The surface this nanobody covers takes in the end of a helix, several stretches of strand and the neighbouring loops of an acetyltransferase from an unclassified Mesorhizobium.

Target: MDAQVVENVEQDRFELPIAGDMFAAAYYRLEGGKVALIHTEVPSEFSGQGIASRLAQGTFELLRKTGRKAILKCPFMSRFFAKHPDYADVLDG

Starting nanobody: QVQLQESGGGLVQAGGSLRLSCAVSGIIFSIATFYWYRQAPGKQRELVAIINSRGSTKYADSAKGRFTISRDNTKNTVYLQMDNLKPEDTAVYYCNALVGNTPYWGQGTQVTVSS

Here is the predicted structure of the unmutated complex.
Amino acid sequence: MDAQVVENVEQDRFELPIAGDMFAAAYYRLEGGKVALIHTEVPSEFSGQGIASRLAQGTFELLRKTGRKAILKCPFMSRFFAKHPDYADVLDG
Amino acid sequence: QVQLQESGGGLVQAGGSLRLSCAVSGIIFSIATFYWYRQAPGKQRELVAIINSRGSTKYADSAKGRFTISRDNTKNTVYLQMDNLKPEDTAVYYCNALVGNTPYWGQGTQVTVSS
């Protein structure tokens, strides 16, 4: 059972809890009222398990649910979108 | 039954101030994250401010230094204090609550800033 992605406003990131205190994170900054996704981190202990893709999916779903638009400045997020173009409604443009 | 009811909008001269309110019922207010958005005619809706359940806040660049989001857990109300208003701030302002991953929206309140 996978945890859901949550927004950590204090640390400017979306988080996917994994185990214990470990989480994957998509860091952002606000640009013109949009969410610029700038960096993605997954703990090395959990690499290769599809966690970054689940983080990206949950991040885009939260942005869609809250009516926010993303600017993709993170290579991983850009590649994820290329494979999932049905999230075009979340992107600015 | 969830309700978010914005109020406090209106017509104001440039340089003036308005305080928007979002009265909330039907959700557990204390655990919600609240957002203010605005949408001007012909433009995309844009985020203005965020306040989480712990009271931490974040602002879009256009709002920093002029707008203040706050929450009153005893009145189940979220506020947006808008100072030094400019004609560019003219928009419908929307309150949004996120409880877990479920969003709830208000209907909006019009703010019009004349020069």

Every structure and outcome here is computed, and none has been confirmed by experiment. Residues are numbered sequentially along each chain, not by an antibody scheme. Each candidate changes the nanobody and is compared with the running best, initially the starting design. That design has no reliable pose, so its contacts are unknown.

What does L98V/P103T do in CDR3, shortening a leucine and replacing a rigid proline?

Result: The candidate is predicted to bind worse. Neither design docks reliably, so contacts cannot explain why.

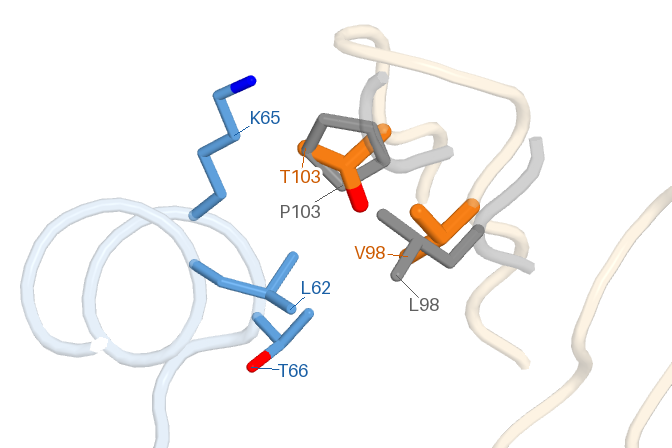
L98V/P103T near target L62, K65 and T66, with old side chains gray, new ones orange and target residues blue. In every panel, a dashed line is a polar contact in that particular model; the text follows the consensus of the predictions, so the two can differ.

How about N101T/P103Y, which brings a branched side chain and an aromatic ring into CDR3?

Result: The modelled interaction gets weaker, and the pose remains uncertain.

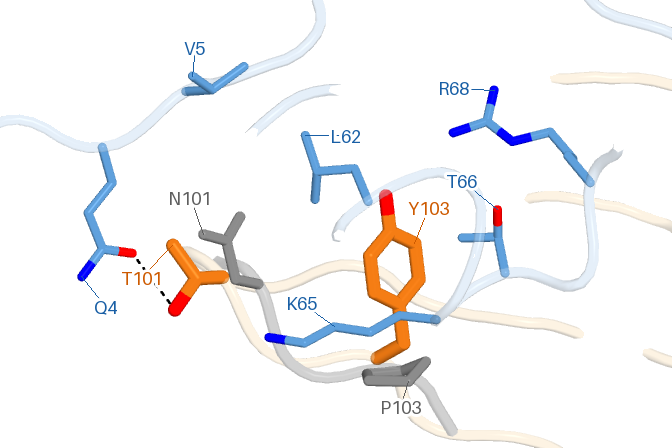
N101T/P103Y near target Q4, V5, L62, K65, T66 and R68.

What happens in CDR2 with I50H/R54Y, trading a hydrophobic side chain and a positive charge for two rings?

Result: Predicted binding is worse, with no trustworthy contacts to separate the two changes.

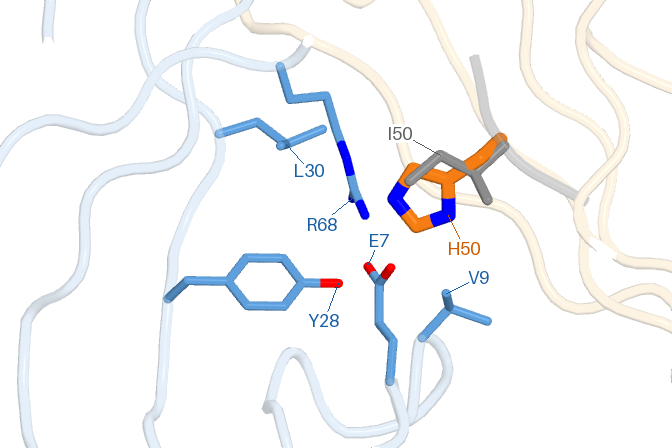
I50H near target E7, V9, Y28, L30 and R68.

What does N96H do, exchanging a small CDR3 amide for an imidazole?

Result: The modelled interaction weakens, and its geometry is still unresolved.

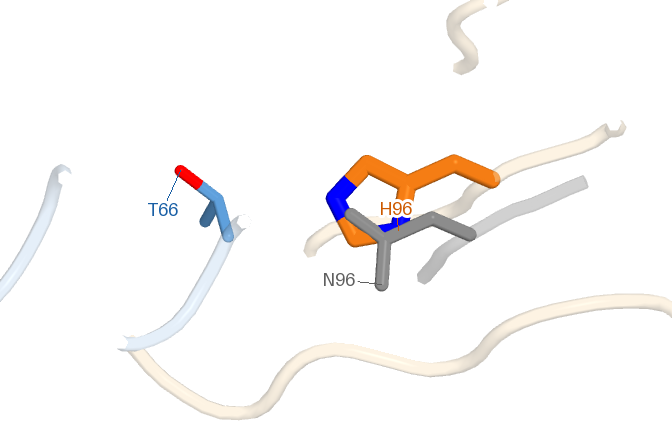
N96H near target T66.

How does Y35D/L98M fare, with an acid in CDR1 and a flexible methionine in CDR3?

Result: It is predicted to bind worse and has no dependable pose. The starting design remains the running best.

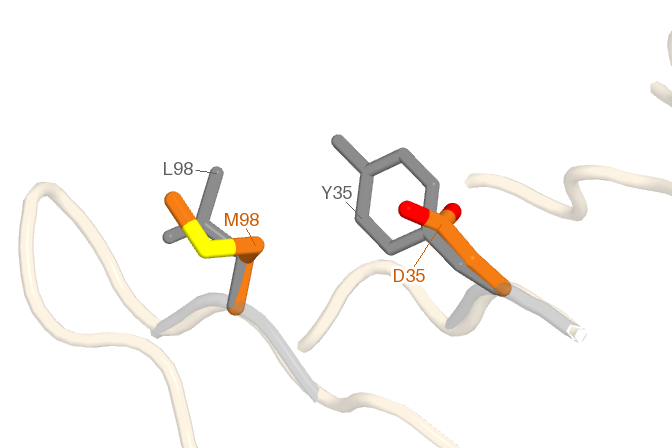
Y35D/L98M, with the old binder laid onto the new pose and no target residue close enough to draw.

What about N101Q, which lengthens a CDR3 amide by one carbon?

Result: The modelled interaction gets stronger, and this becomes the running best, now with a defined pose. Q101 packs against target Q4 and hydrogen bonds to the backbone of target V5. It also bonds to target K65 through both its side chain and its backbone. The extra carbon probably lets the amide reach these partners.

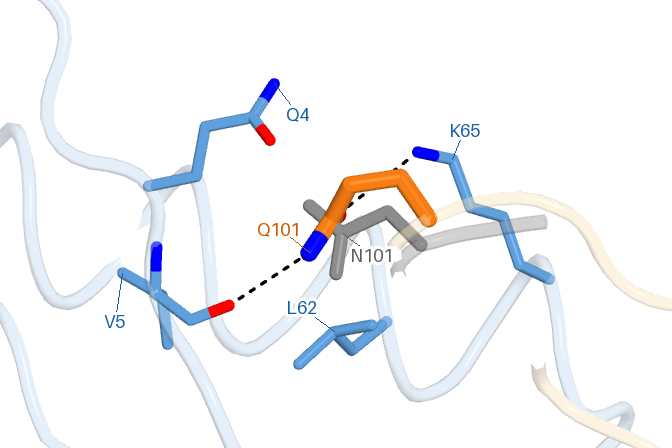
N101Q near target Q4, V5, L62 and K65.

What does Q101T/P103G do? It alters that glutamine, with its links to target Q4, V5 and K65, and the proline resting against target K65.

Result: Predicted binding is far worse, and the pose becomes unreliable. Threonine may lack the reach, while glycine may loosen the loop.

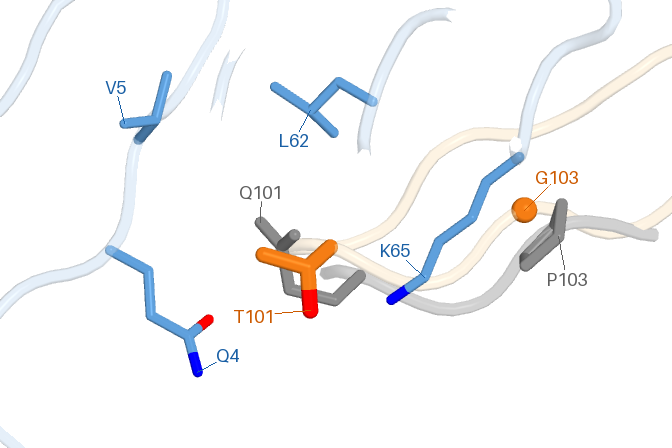
Q101T/P103G near target Q4, V5, L62 and K65.

How does CDR2 respond to S56N/K58N? S56 touches and hydrogen bonds to target E10. K58 lies across target V9, Y28 and L30 and forms a salt bridge with target D12.

Result: The modelled interaction gets much weaker, with no clear pose. Losing lysine's charge and long hydrocarbon stem is a plausible cause, though crowding at 56 could contribute.

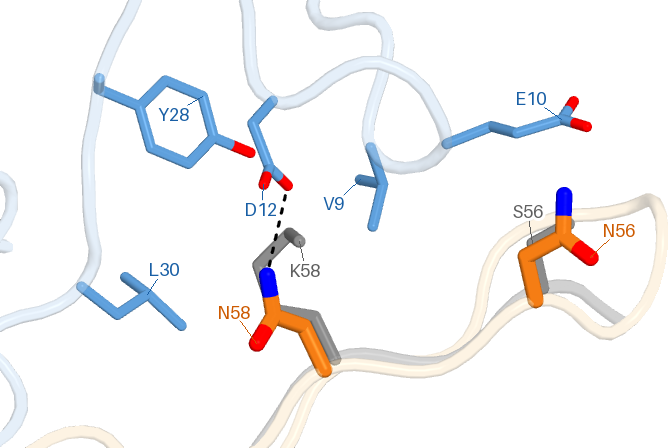
S56N/K58N near target V9, E10, D12, Y28 and L30.

What comes of Y35H/S56G? Y35 packs against target T66 and R68, and S56 bonds to target E10.

Result: The candidate is predicted to bind far worse and no longer docks convincingly. A smaller, more polar ring may pack poorly, or glycine may make CDR2 too flexible.

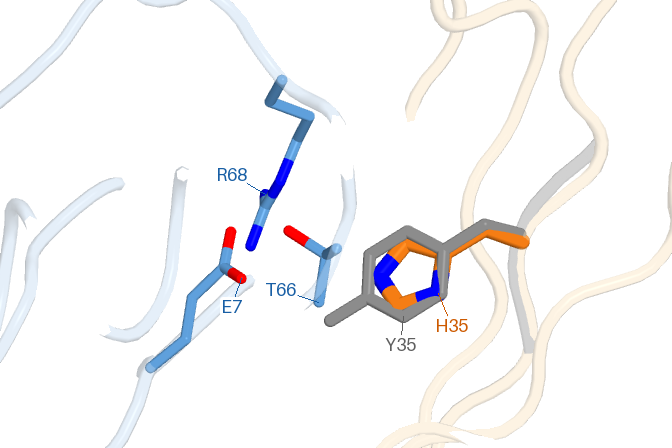
Y35H near target E7, T66 and R68.

What does L98Y do where the leucine leans on target T66?

Result: The modelled interaction weakens sharply, and the pose is in doubt. A rigid phenol probably fits this spot beside the helix less well than leucine.

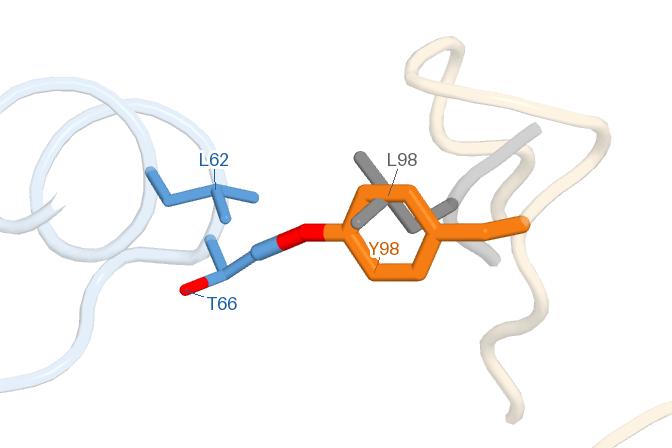
L98Y near target L62 and T66.

What about Y35F/S56A, which removes one hydroxyl from the ring against target T66 and R68, and another from the serine bonded to target E10?

Result: This candidate is predicted to bind better and becomes the running best. F35 still packs against both partners, and A56 still touches target E10 without serine's hydrogen bond. Neither hydroxyl seems essential, but the gain cannot be assigned to one change.

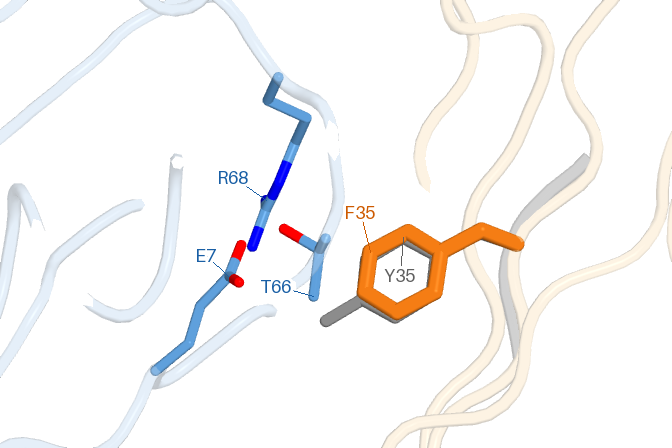
Y35F near target E7, T66 and R68.

How does N52V fare, replacing a CDR2 asparagine that touches target V9 and hydrogen bonds to target E10?

Result: Predicted binding is much worse, without a reliable pose. Valine's branched, nonpolar side chain may sit badly so close to the glutamate.

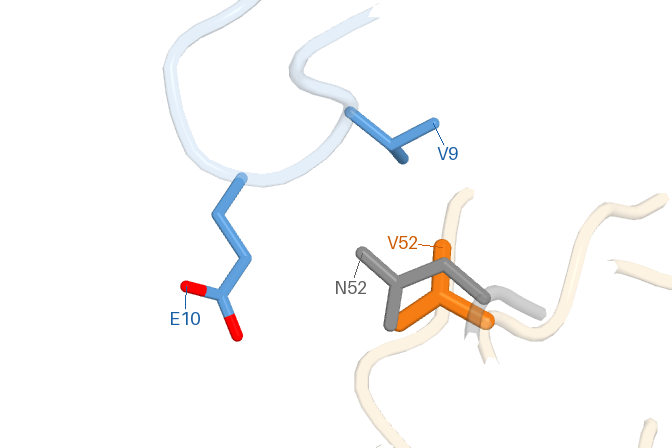
N52V near target V9 and E10.

What does N96L/P103R do? N96 only grazes target T66, while P103 rests on target K65.

Result: The modelled interaction gets far weaker, and its geometry is uncertain. Arginine could repel the target lysine, and leucine offers no polar group near the helix end.

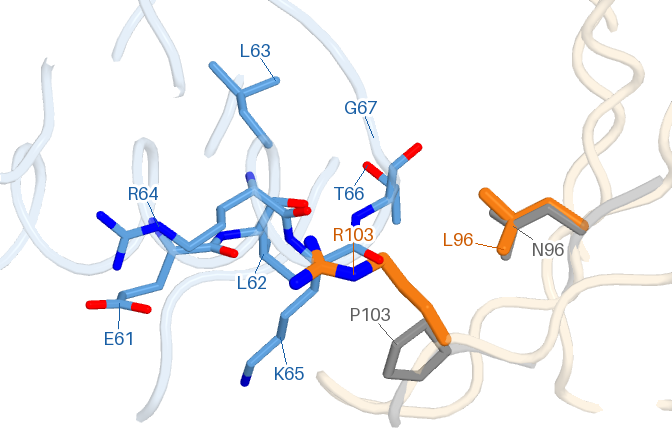
N96L/P103R laid onto the earlier design's pose, near target residues E61 through G67.

What happens with N52L/R54L? N52 contacts target V9 and bonds to target E10, which also forms a salt bridge with R54.

Result: It is predicted to bind far worse, with no settled pose. Two leucines probably make poor neighbours for a carboxylate that had two polar partners in their place.

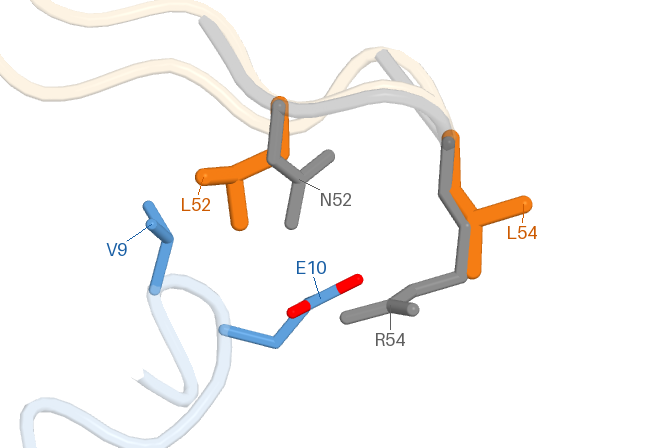
N52L/R54L laid onto the earlier design's pose, near target V9 and E10.

And Y59G/L98R? Y59 in CDR2 just brushes target L30, and L98 packs against target T66.

Result: The modelled interaction weakens greatly, leaving no trustworthy pose. Arginine may be unwelcome at a hydrophobic contact, or removing tyrosine may unsettle the nanobody itself.

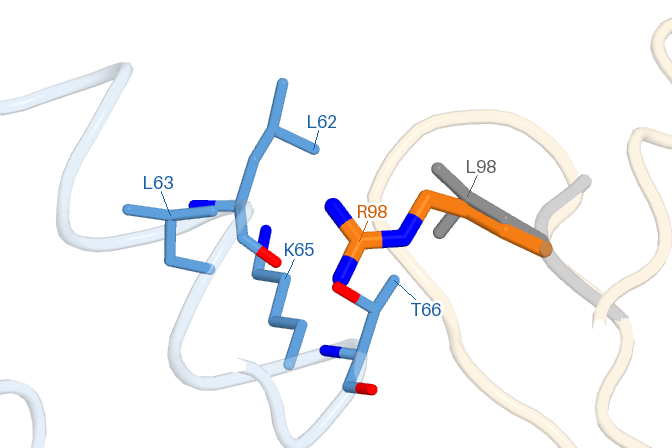
L98R laid onto the earlier design's pose, near target L62, L63, K65 and T66.

What does K58R/Q101Y do? K58 spans target V9, Y28, L30 and D12, while Q101 engages target Q4, V5 and K65.

Result: Predicted binding is far worse, and docking is unreliable. Arginine keeps the positive charge, so suspicion falls on tyrosine, which cannot reproduce the amide's bonding.

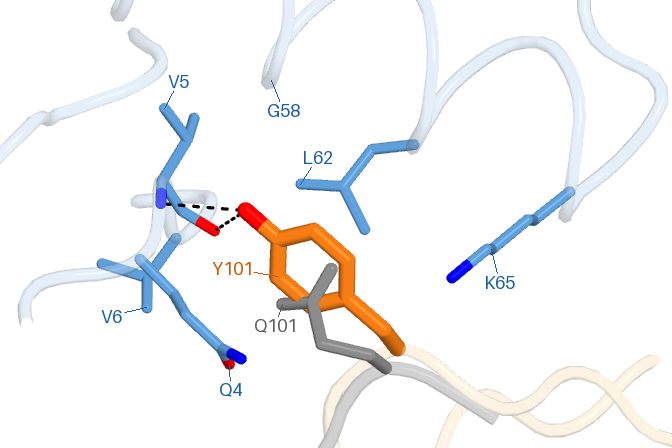
Q101Y near target Q4, V5, V6, G58, L62 and K65.

How does N96D/Q101S fare, placing an acid at the faint contact with target T66 and shortening the residue that reaches target Q4, V5 and K65?

Result: The modelled interaction gets much weaker, again without a clear pose. Serine is probably too short, although aspartate may also hurt.

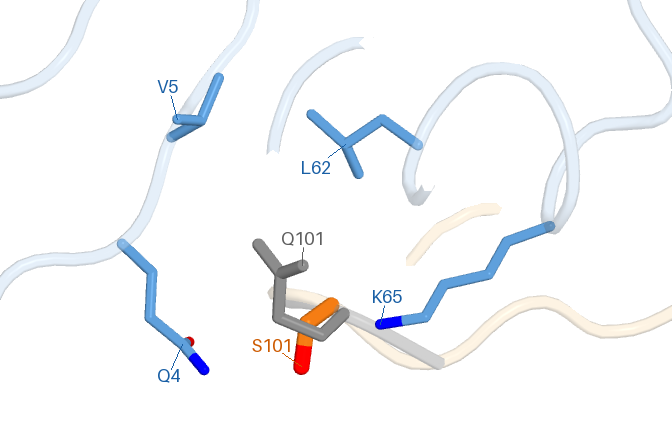
Q101S laid onto the earlier design's pose, near target Q4, V5, L62 and K65.

What does K58R do alone, where lysine covers target V9, Y28 and L30 and pairs with target D12?

Result: Predicted binding is about the same, and the running best keeps lysine. R58 retains the salt bridge and the V9 contact, apparently trading packing on Y28 and L30 for hydrogen bonds to the backbone of target V9 and E10. This points to Q101Y as the main problem in the earlier pair.

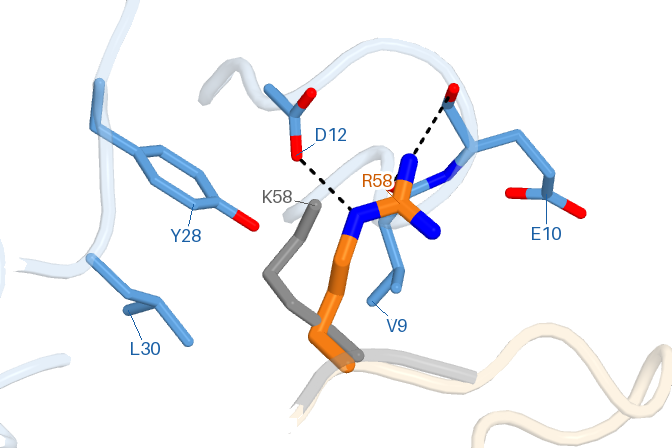
K58R near target V9, E10, D12, Y28 and L30.

What comes of N52G/N96Q? N52 touches target V9 and bonds to target E10, and N96 makes only slight contact with target T66.

Result: The candidate is predicted to bind far better and becomes the running best. Q96 packs against target T66 and hydrogen bonds to its backbone. G52 hardly touches the target, but nanobody I50 now packs on target V9, and R54 gains packing and a backbone hydrogen bond with target E10. Meanwhile, nanobody F35 and W105 stop packing on target T66, and Q101 loses its side-chain bond to target K65.

Glycine may let CDR2 settle closer, which would fit the poor showing of valine and leucine there, while glutamine probably supplies reach at 96. Neither change is tested alone.

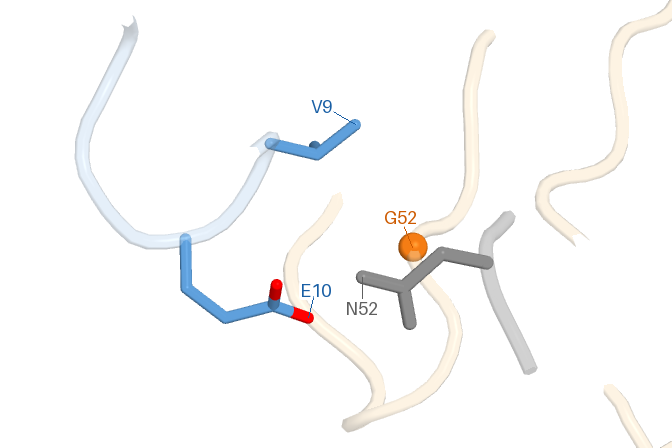
N52G near target V9 and E10.

The overall best design carries Y35F/N52G/S56A/N96Q/N101Q. It has a confidently modelled interface and is predicted to bind far better than the start.

Final nanobody: QVQLQESGGGLVQAGGSLRLSCAVSGIIFSIATFFWYRQAPGKQRELVAIIGSRGATKYADSAKGRFTISRDNTKNTVYLQMDNLKPEDTAVYYCQALVGQTPYWGQGTQVTVSS

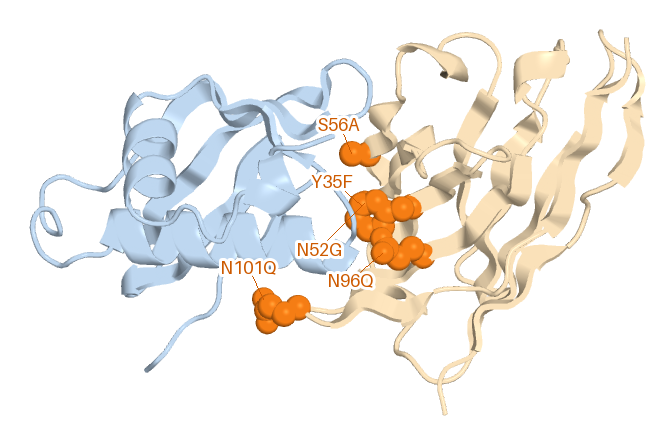
The final complex, with the target pale blue, the nanobody pale orange and side chains that differ from the start as orange spheres.

What does this target want from a binder? At its acidic loop, the predictions favor positive charges on long side chains: R54 for target E10, and lysine or arginine at 58 for target D12. They also favor small residues nearby, with G52 staying out of the way while the backbones of R54, G55 and A56 bond to target E10. Nanobody L47, I50 and K58 cover the hydrophobic patch formed by target V9, Y28 and L30.

Around the helix end, the predictions favor glutamines long enough to reach the target's backbone: Q101 at V5 and Q96 at T66, where framework Y37 also bonds. Nonpolar packing supports them, with L98 on target L62 and T66, P103 on target K65, and F35 on target R68.

The predictions disfavor shorter or aromatic residues at 101, valine or leucine at 52, tyrosine at 98 and histidine at 96. Replacing R54 or P103, removing the charge at 58 and putting aspartate or histidine at 35 also look risky, though that evidence comes only from paired changes.